A binder for this site on a bacterial DUF5615 domain-containing protein faces a mixed chemical problem. Nonpolar and aromatic side chains lie among charged ones, across helices, a loop and a strand. Covering the nonpolar groups is generally favorable, but any polar group stripped of water needs a new partner.

Target sequence: MRILIDMNLSPRWVEFFQKNDIEAIHWMKVGRPNDADKVIFQFASANDYIVFTNDLDFGAILAATQAKSPSVFQLKSQDLLPDAIGEIVVRCLNQYKNYIEEGSLITFDINKIRVRILPLK

Starting minibinder, 64 residues: DFSEADRKEALEALLELIQALKAGKATPAIIDRYLSILEKFSKSPNGDAYLDEAEEKVEKALNQ

This is the structural model for those sequences.
């Protein structure tokens, strides 16, 4: 399981995932801050990364393209730091590991969590 | 295919999780309980509708 963290999320997520035995890299180490979502999406798919993002546009891209990968973990939470939500994020990733490896969209909101198998309808 | 008891269990687990998350006190047990329920409901033909109902009730309870 390998996580690619979007530019909009704190680099502190890298250390948090690594402490939980999850490989993670922040987009700042891979590409440019202003790269289009499509560039990030294609890199993640080609390299078997899960996109970890608060950007709703990745879900829209998955739906519009009917893509089977990459898997996306989408945060809708107002609190985007590992101290507040990190434990549930890690638990969710571990519980749905097989769905994530086959392609899924996980949406996290403090009031709801959903897992949708790719491709999106 | 979900009894009233199953739906009540989902509502209670979700409410407990959200309250714990807001307090910064969500334990692994609280989290795993809800994720287990979510997986059960997500695999059922009508599961999304029941989860939506539970979420709506929790939102109403928290907006007091």
């Amino acid at each position: 399981m390998r996580i690619l963290i979007d530019m909009n999320l704190s680099p502190r997520w890298v250390e948090f995932f690594q402490k939980n035995d999850i490989e993670a890299i922040h987009w700042m180490k891979v590409g440019r801050p202003n790269d289009a979502d499509k560039v990030i999406f294609q890199f993640a798919s080609a390299n078997d990364y899960i996109v970890f993002t608060n950007d709703l546009d990745f879900g829209a891209i998955l739906a519009a393209t009917q893509a089977k990968s990459p898997s996306v973990f989408q945060l809708k939470s107002q609190d985007l730091l590992p101290d507040a939500i990190g434990e549930i994020v890690v638990r969710c990733l571990n519980q749905y590991k097989n769905y994530i490896e086959e392609g899924s969209l996980i949406t996290f909101d403090i009031n709801k969590i959903r897992v949708r198998i790719l491709p999106l309808k | 295919d979900f009894s009233e008891a199953d739906r009540k269990e989902a509502l209670e687990a979700l409410l407990e999780l959200i309250q714990a998350l807001k307090a910064g006190k969500a334990t692994p047990a609280i989290i795993d309980r809800y994720l287990s329920i979510l997986e059960k409901f997500s695999k059922s033909p009508n599961g999304d509708a029941y989860l939506d109902e539970a979420e709506e009730k929790v939102e109403k309870a928290l907006n007091q």

The structures and binding effects described here, however plausible, are computed rather than measured. All substitutions are in the binder, and residues numbered above 64 belong to the target.

## Mutant 1

With aspartate 32 to glutamate and glutamate 55 to glutamine, the predicted association with the target is weaker than in the starting design. Neither protein can be placed reliably on the target, so contacts cannot explain the difference.

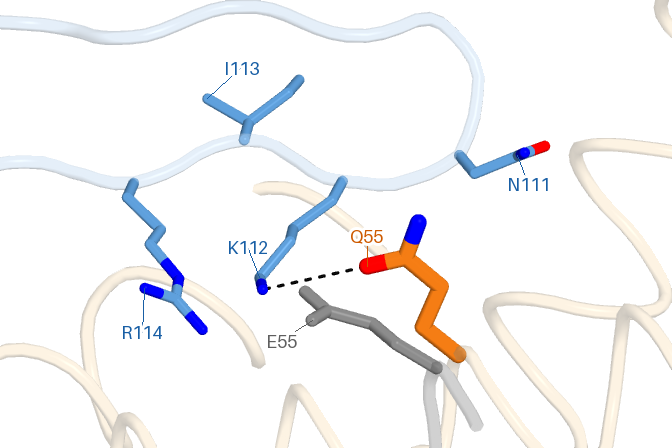
Glutamate 55 to glutamine, with the old side chain gray, the new one orange and target residues Asn111 to Arg114 blue. Dashes in these pictures mark polar contacts in a single prediction; the description keeps to bonds found in a majority of the models.

## Mutant 2

The mutant with isoleucine 18 to leucine and leucine 51 to glutamate looks, as modelled, like a worse binder than the starting design. Again there is no trustworthy binding geometry to interpret, and the starting design stays.

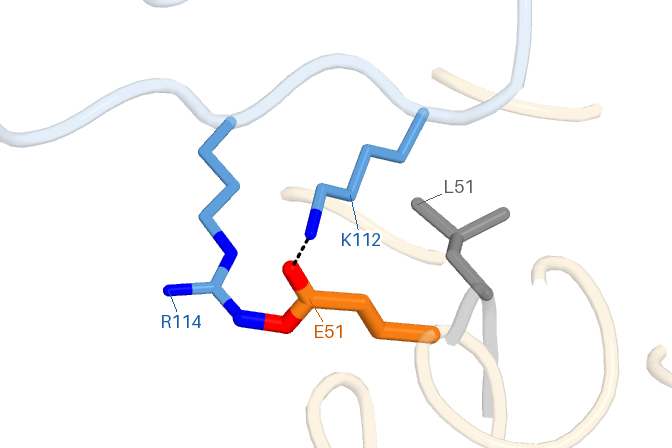
Leucine 51 to glutamate near target Lys112 and Arg114, with the old binder laid onto the new pose.

## Mutant 3

Introduce serine 42 to valine and lysine 43 to alanine, and the result is a large improvement in predicted binding. The binder now has a well-defined position. Val42, at the end of helix 2, rests against target Tyr99, Val115 and Ile117, while Ala43 in the following loop grazes Tyr99 and Ile117.

This largely nonpolar patch probably suits small hydrocarbon side chains better than a hydroxyl and a charge, although the two contributions cannot be separated. Both substitutions are carried forward.

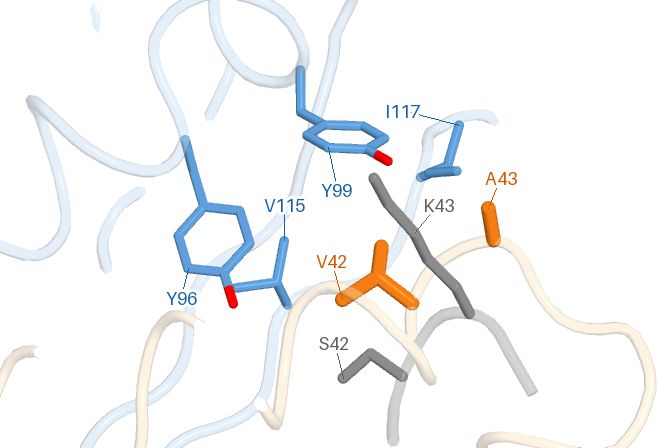
Serine 42 to valine and lysine 43 to alanine, with target Tyr96, Tyr99, Val115 and Ile117.

## Mutant 4

The mutant combining leucine 17 to lysine, isoleucine 18 to valine, isoleucine 31 to valine and glutamate 39 to methionine is predicted to be a much weaker binder than the best design so far. It has no reliable placement. Previously, Leu17 and Ile31 met target Ile88, Ile18 met Ile110, and Glu39 hydrogen-bonded to Gln95. Adding charge, trimming nonpolar surface and removing a polar partner could each contribute.

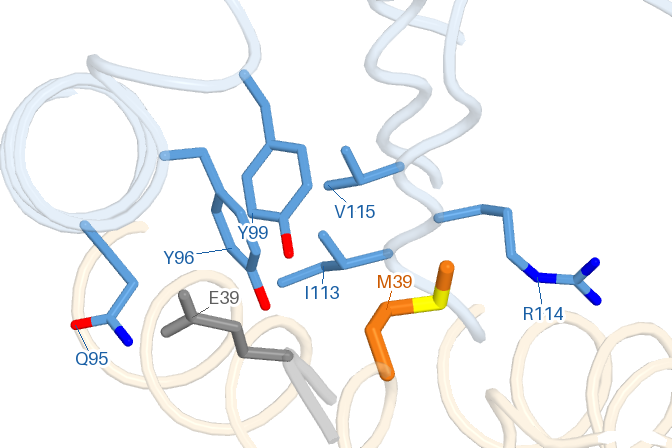
Glutamate 39 to methionine, laid onto the earlier pose, with target Gln95, Tyr96 and Tyr99.

## Mutant 5

For isoleucine 18 to serine, isoleucine 30 to methionine, leucine 38 to serine and valine 42 to glutamine, computed binding is much lower. Ser18 and Gln42 gain hydrogen bonds to the target backbone at Ile110 and Val115, respectively. However, Gln42 gives up valine's contacts with Tyr99 and Ile117, and Ser38 only brushes Tyr96 and Ile113, where leucine sat firmly. Position 30 stays off the interface. The new bonds apparently fail to repay the lost packing.

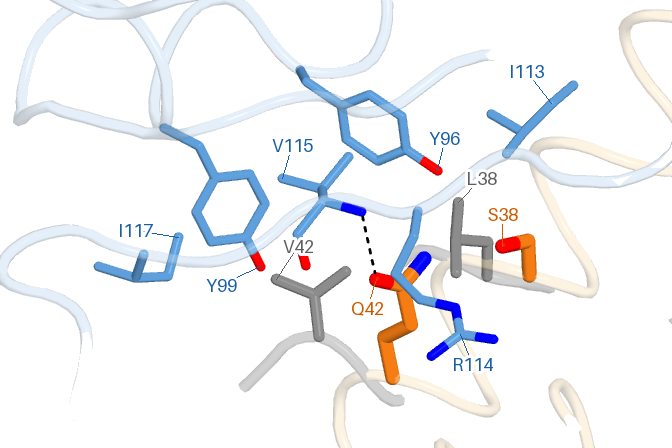
Valine 42 to glutamine and leucine 38 to serine, with target Tyr96, Tyr99, Ile113 and Val115.

## Mutant 6

With arginine 33 to lysine and glutamate 39 to arginine, the modelled association is weaker than in the best design so far. Neither residue at position 33 has a lasting target contact. Arg39 hydrogen-bonds to the backbone of target Gln95, replacing glutamate's bond to that residue, and loses Tyr99. Binder Leu38 also leaves Tyr96. These losses may outweigh the closer fit of Ala43 against Ile117.

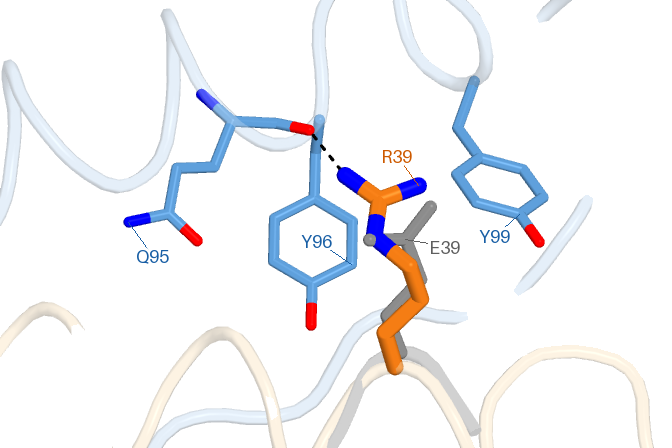
Glutamate 39 to arginine, with target Gln95, Tyr96 and Tyr99.

## Mutant 7

The mutant with proline 28 to aspartate and leucine 62 to phenylalanine looks, in prediction, like a far worse binder than the best design so far. Pro28 lies against target Arg91. Aspartate adds a salt bridge there but approaches Glu87, whose like charge may repel it. Phe62 loses a faint contact with Asn111, and Leu38 leaves Tyr96, although binder Glu55 gains a salt bridge with Lys112.

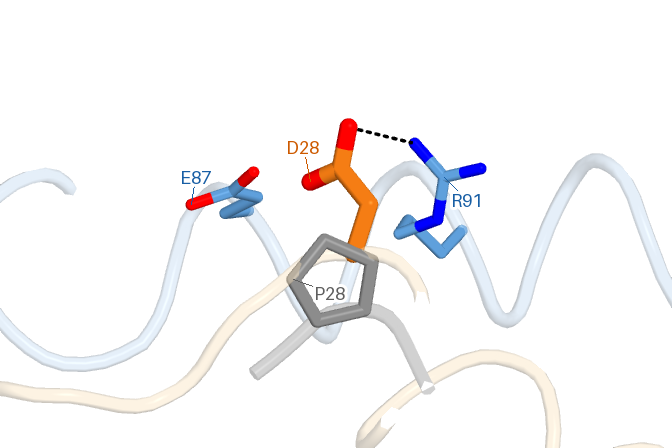
Proline 28 to aspartate, with target Glu87 and Arg91.

## Mutant 8

Introduce leucine 14 to serine, proline 28 to tryptophan, isoleucine 31 to histidine and tyrosine 34 to glycine, and predicted binding declines steeply. No dependable complex emerges. Pro28 and Ile31 had both met target Arg91, where bulky rings may fit poorly. Leu14 and Tyr34 had only skimmed the target, but replacing them could loosen the binder's fold, since glycine in particular destabilizes helices.

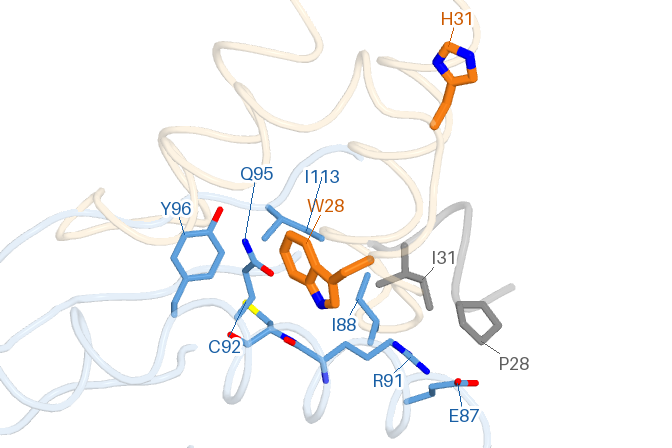
Proline 28 to tryptophan and isoleucine 31 to histidine, laid onto the earlier pose, with target Glu87, Ile88 and Arg91.

## Mutant 9

The mutant with proline 28 to isoleucine and leucine 62 to lysine is expected to be a weaker binder than the best design so far. Ile28 keeps target Arg91 and adds Glu87, while Lys62 makes no persistent contact. Elsewhere, Glu55 pairs with Lys112, but Leu17 leaves Ile88 and the salt bridge from Asp48 to Arg114 breaks. The cost may therefore arise away from the substituted positions.

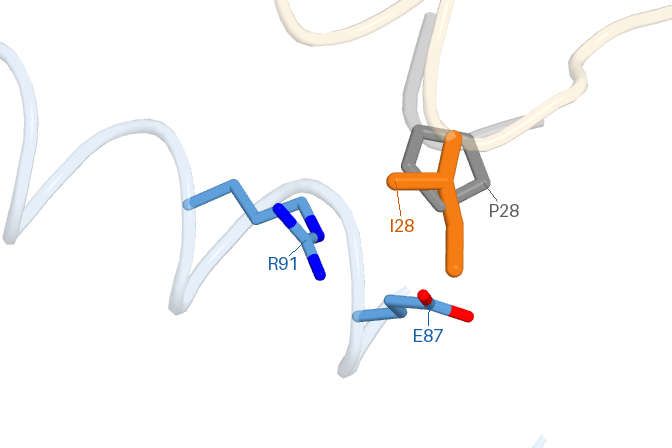
Proline 28 to isoleucine, with target Glu87 and Arg91.

## Mutant 10

For isoleucine 18 to valine, lysine 22 to methionine, isoleucine 31 to valine and glutamate 59 to aspartate, modelled binding is lower. Positions 18 and 22 both lose target Ile110, Val31 loses Glu87, and Asp59 no longer grazes Asn111. Binder Leu17 also leaves Ile88. The shorter side chains seem to thin the interface, despite a new salt bridge between Glu55 and Lys112.

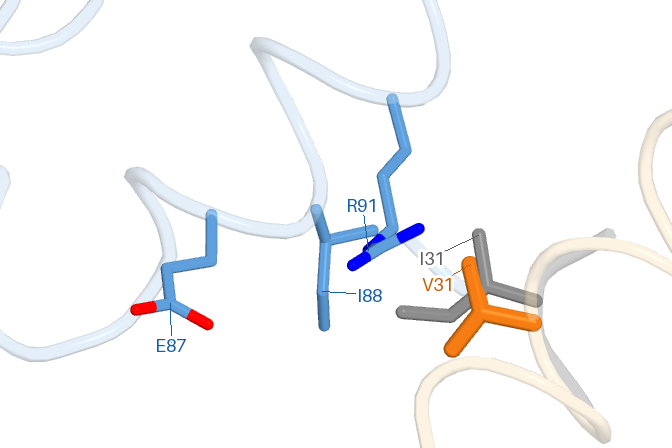
Isoleucine 31 to valine, with target Glu87, Ile88 and Arg91.

## Mutant 11

With tyrosine 34 to valine, valine 42 to leucine, glutamate 55 to arginine and leucine 62 to aspartate, the predicted association is far weaker than in the best design so far. The binder's position becomes uncertain. Glu55, in helix 3, had touched target Lys112 and paired with Arg114, so arginine plausibly brings repulsion. Leucine may also fit valine's patch poorly.

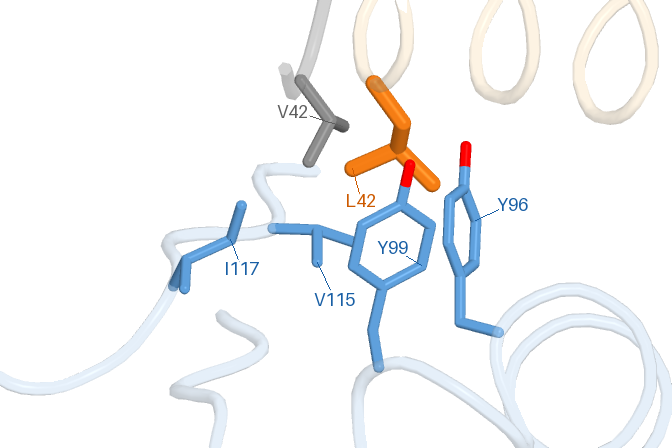
Valine 42 to leucine, laid onto the earlier pose, with target Tyr96, Tyr99, Val115 and Ile117.

## Mutant 12

The mutant with leucine 11 to tyrosine and leucine 21 to phenylalanine looks, as computed, like a better binder than the best design so far. In helix 1, Leu21 touched target Ile88 and Phe108, whereas Phe21 spans Ile88 and Ile110. Its broad ring may cover these nonpolar side chains more effectively. Position 11 has no sustained contact before or after, though an indirect effect is possible. Both substitutions are carried forward.

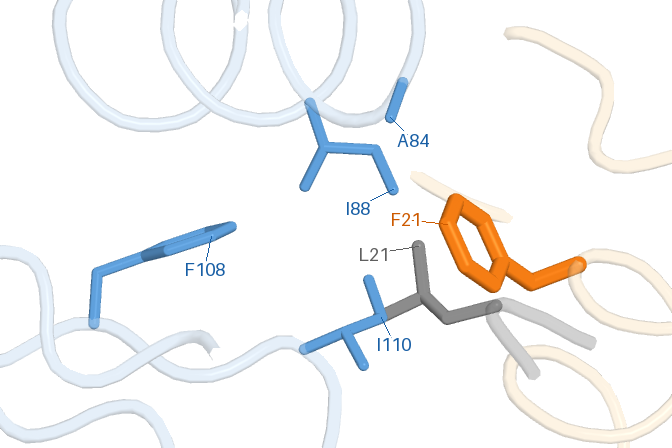
Leucine 21 to phenylalanine, with target Ala84, Ile88, Phe108 and Ile110.

## Mutant 13

Introduce leucine 35 to lysine and leucine 38 to isoleucine, and what follows is a large decline in predicted binding. The complex is no longer well defined. Leu35, midway along helix 2, had nestled among target Arg91, Cys92, Gln95 and Tyr96, with Leu38 against Tyr96 and Ile113. Lysine would probably bury a positive charge beside Arg91.

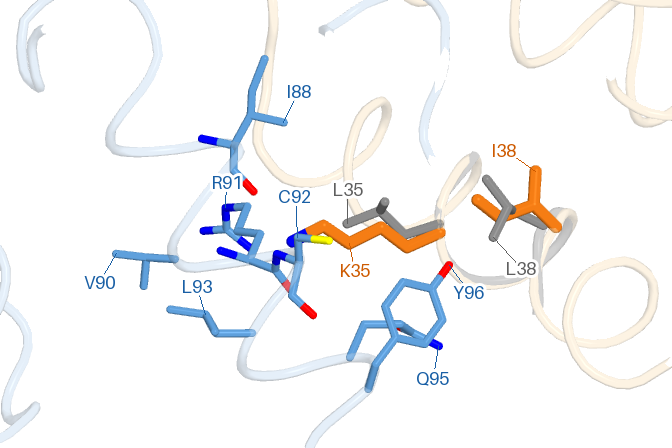
Leucine 35 to lysine and leucine 38 to isoleucine, laid onto the earlier pose, with target Arg91, Cys92, Gln95 and Tyr96.

## Mutant 14

The mutant with proline 28 to aspartate and aspartate 48 to tyrosine is modelled as a much weaker binder than the best design so far. Asp28 again pairs with target Arg91 while approaching Glu87. Tyr48 exchanges salt bridges with Arg114 and Arg116 for packing against Arg114 and a hydrogen bond to the Val115 backbone. The parallel with mutant 7 casts suspicion on Asp28 without isolating it.

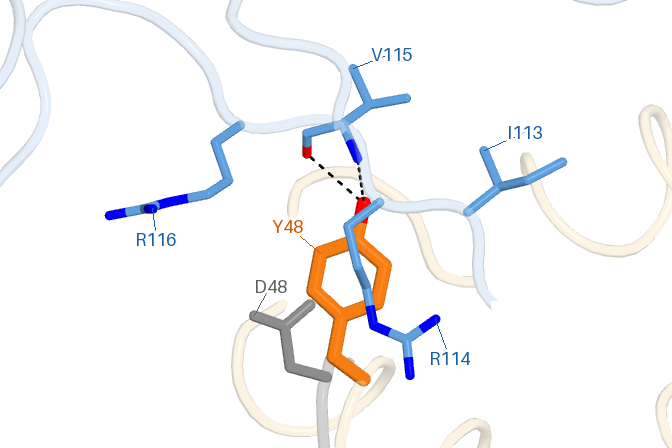
Aspartate 48 to tyrosine, with target residues Ile113 to Arg116.

## Mutant 15

For leucine 35 to valine and serine 36 to threonine, predicted binding is far lower. No convincing placement remains. Ser36 had only slight contact with target Gln95, so the more deeply engaged position 35 is the likelier cause. Valine has less reach than leucine, and both new residues branch near the backbone, which helices tend to disfavor.

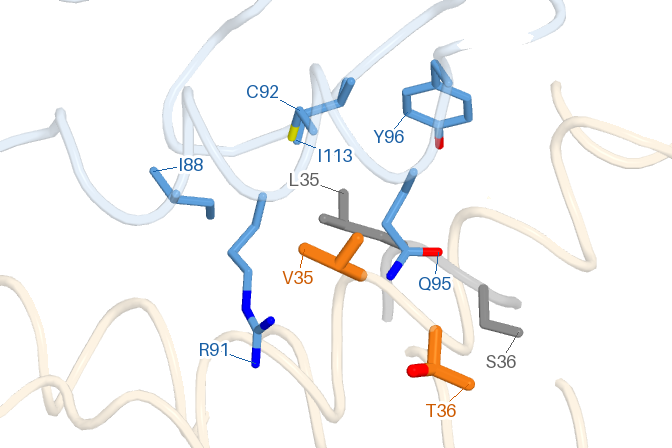
Leucine 35 to valine and serine 36 to threonine, with target Arg91, Cys92, Gln95 and Tyr96.

## Mutant 16

With leucine 35 to tyrosine and valine 42 to tyrosine, the computed association is much weaker than in the best design so far. The binder again cannot be positioned reliably. The rings may be too large for the spaces that Leu35 occupied beside target Cys92 and Tyr96, and Val42 beside Tyr99 and Val115.

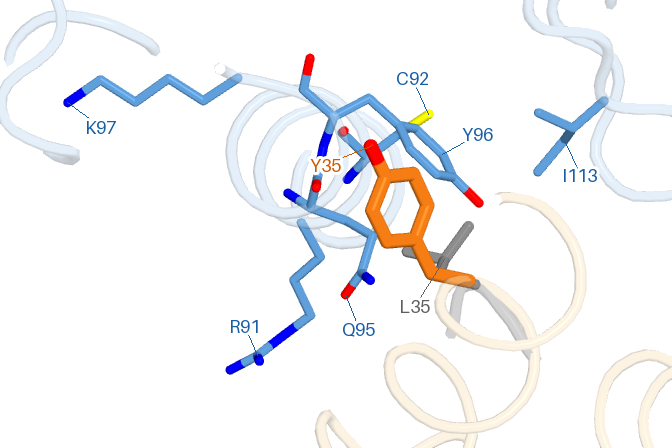
Leucine 35 to tyrosine, laid onto the earlier pose, with target Arg91, Cys92, Gln95 and Tyr96.

## Mutant 17

The mutant combining aspartate 32 to glutamine, valine 42 to isoleucine, leucine 51 to glutamine and glutamate 55 to threonine looks, in prediction, like a worse binder than the best design so far. Gln32 hydrogen-bonds to target Gln95, Ile42 adds Tyr96, and Gln51 trades packing against Arg114 for hydrogen bonds to the strand. However, the salt bridges from Asp32 to Arg91 and Glu55 to Arg114 disappear, and the neutral contacts may not compensate.

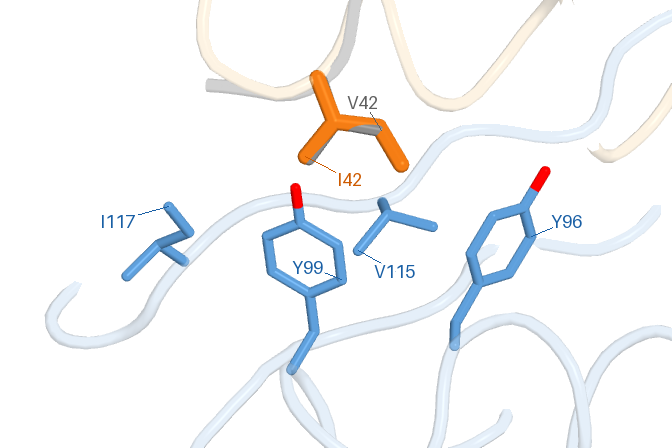
Valine 42 to isoleucine, with target Tyr96, Tyr99, Val115 and Ile117.

## Mutant 18

Introduce isoleucine 18 to glutamine, leucine 38 to serine, aspartate 48 to glutamine and alanine 61 to isoleucine, and the result is an improvement in predicted binding. Gln18 and Ser38 trade packing for hydrogen bonds to the target's Ile110 backbone and Tyr96, respectively. Gln48 gives up aspartate's salt bridges, lies along Arg114 and bonds to the Val115 backbone. Position 61 remains off the interface. Binder Val42 shifts from Tyr99 to Tyr96 and forms a main-chain hydrogen bond with Val115.

Ser38 also appears in mutant 5, and Tyr48 makes similar contacts in mutant 14, so the benefit probably depends on the combination. All four substitutions are carried forward.

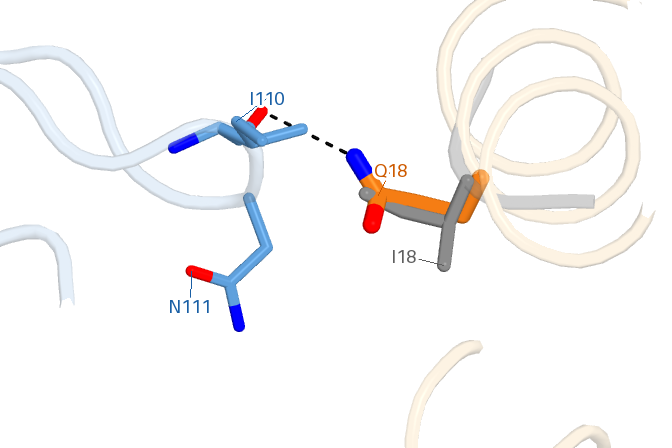
Isoleucine 18 to glutamine, with target Ile110 and Asn111.

## Mutant 19

The mutant with serine 36 to leucine and leucine 51 to lysine is predicted to be a far weaker binder than the best design so far. Its binding geometry is unresolved. Leu51 had rested against target Arg114, which could repel lysine, while Leu36 adds bulk where serine only brushed Gln95.

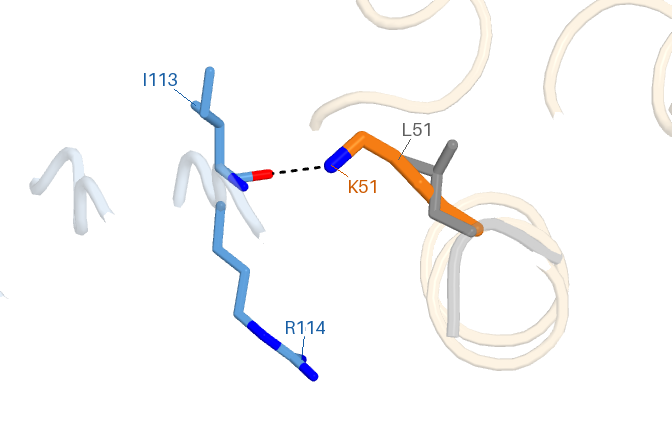
Leucine 51 to lysine, with target Ile113 and Arg114.

## What the target asks of a binder

The best design overall is mutant 18, which inherits the substitutions of mutants 3 and 12. Its interface is modelled with confidence, and its predicted binding is far better than that of the starting design.

Final sequence: DFSEADRKEAYEALLELQQAFKAGKATPAIIDRYLSISEKFVASPNGQAYLDEAEEKVEKILNQ

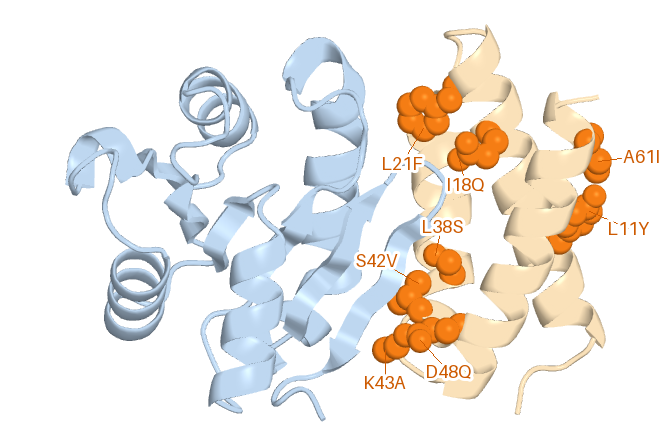
The final complex, with the target pale blue, the binder pale orange and side chains that differ from the start as orange spheres.

Because the substitutions come in groups, preferences at single positions remain inferences. The predictions favor a closely fitted nonpolar face along binder helix 2: Ile31 against target Ile88, Leu35 beside Cys92 and Tyr96, and compact Val42, followed by Ala43, at Val115. Aromatic Phe21 extends this face to Ile110.

Around it, they favor hydrogen-bonding side chains at binder positions 18, 38, 39 and 48, and acids facing the target's bases: Asp32 at Arg91, and Asp52 and Glu55 at Lys112 and Arg114, with nonpolar Leu51 alongside. They disfavor replacing Leu35, enlarging Val42, placing an acid at position 28 near target Glu87, and putting positive charge at positions 51 or 55, opposite target Arg114.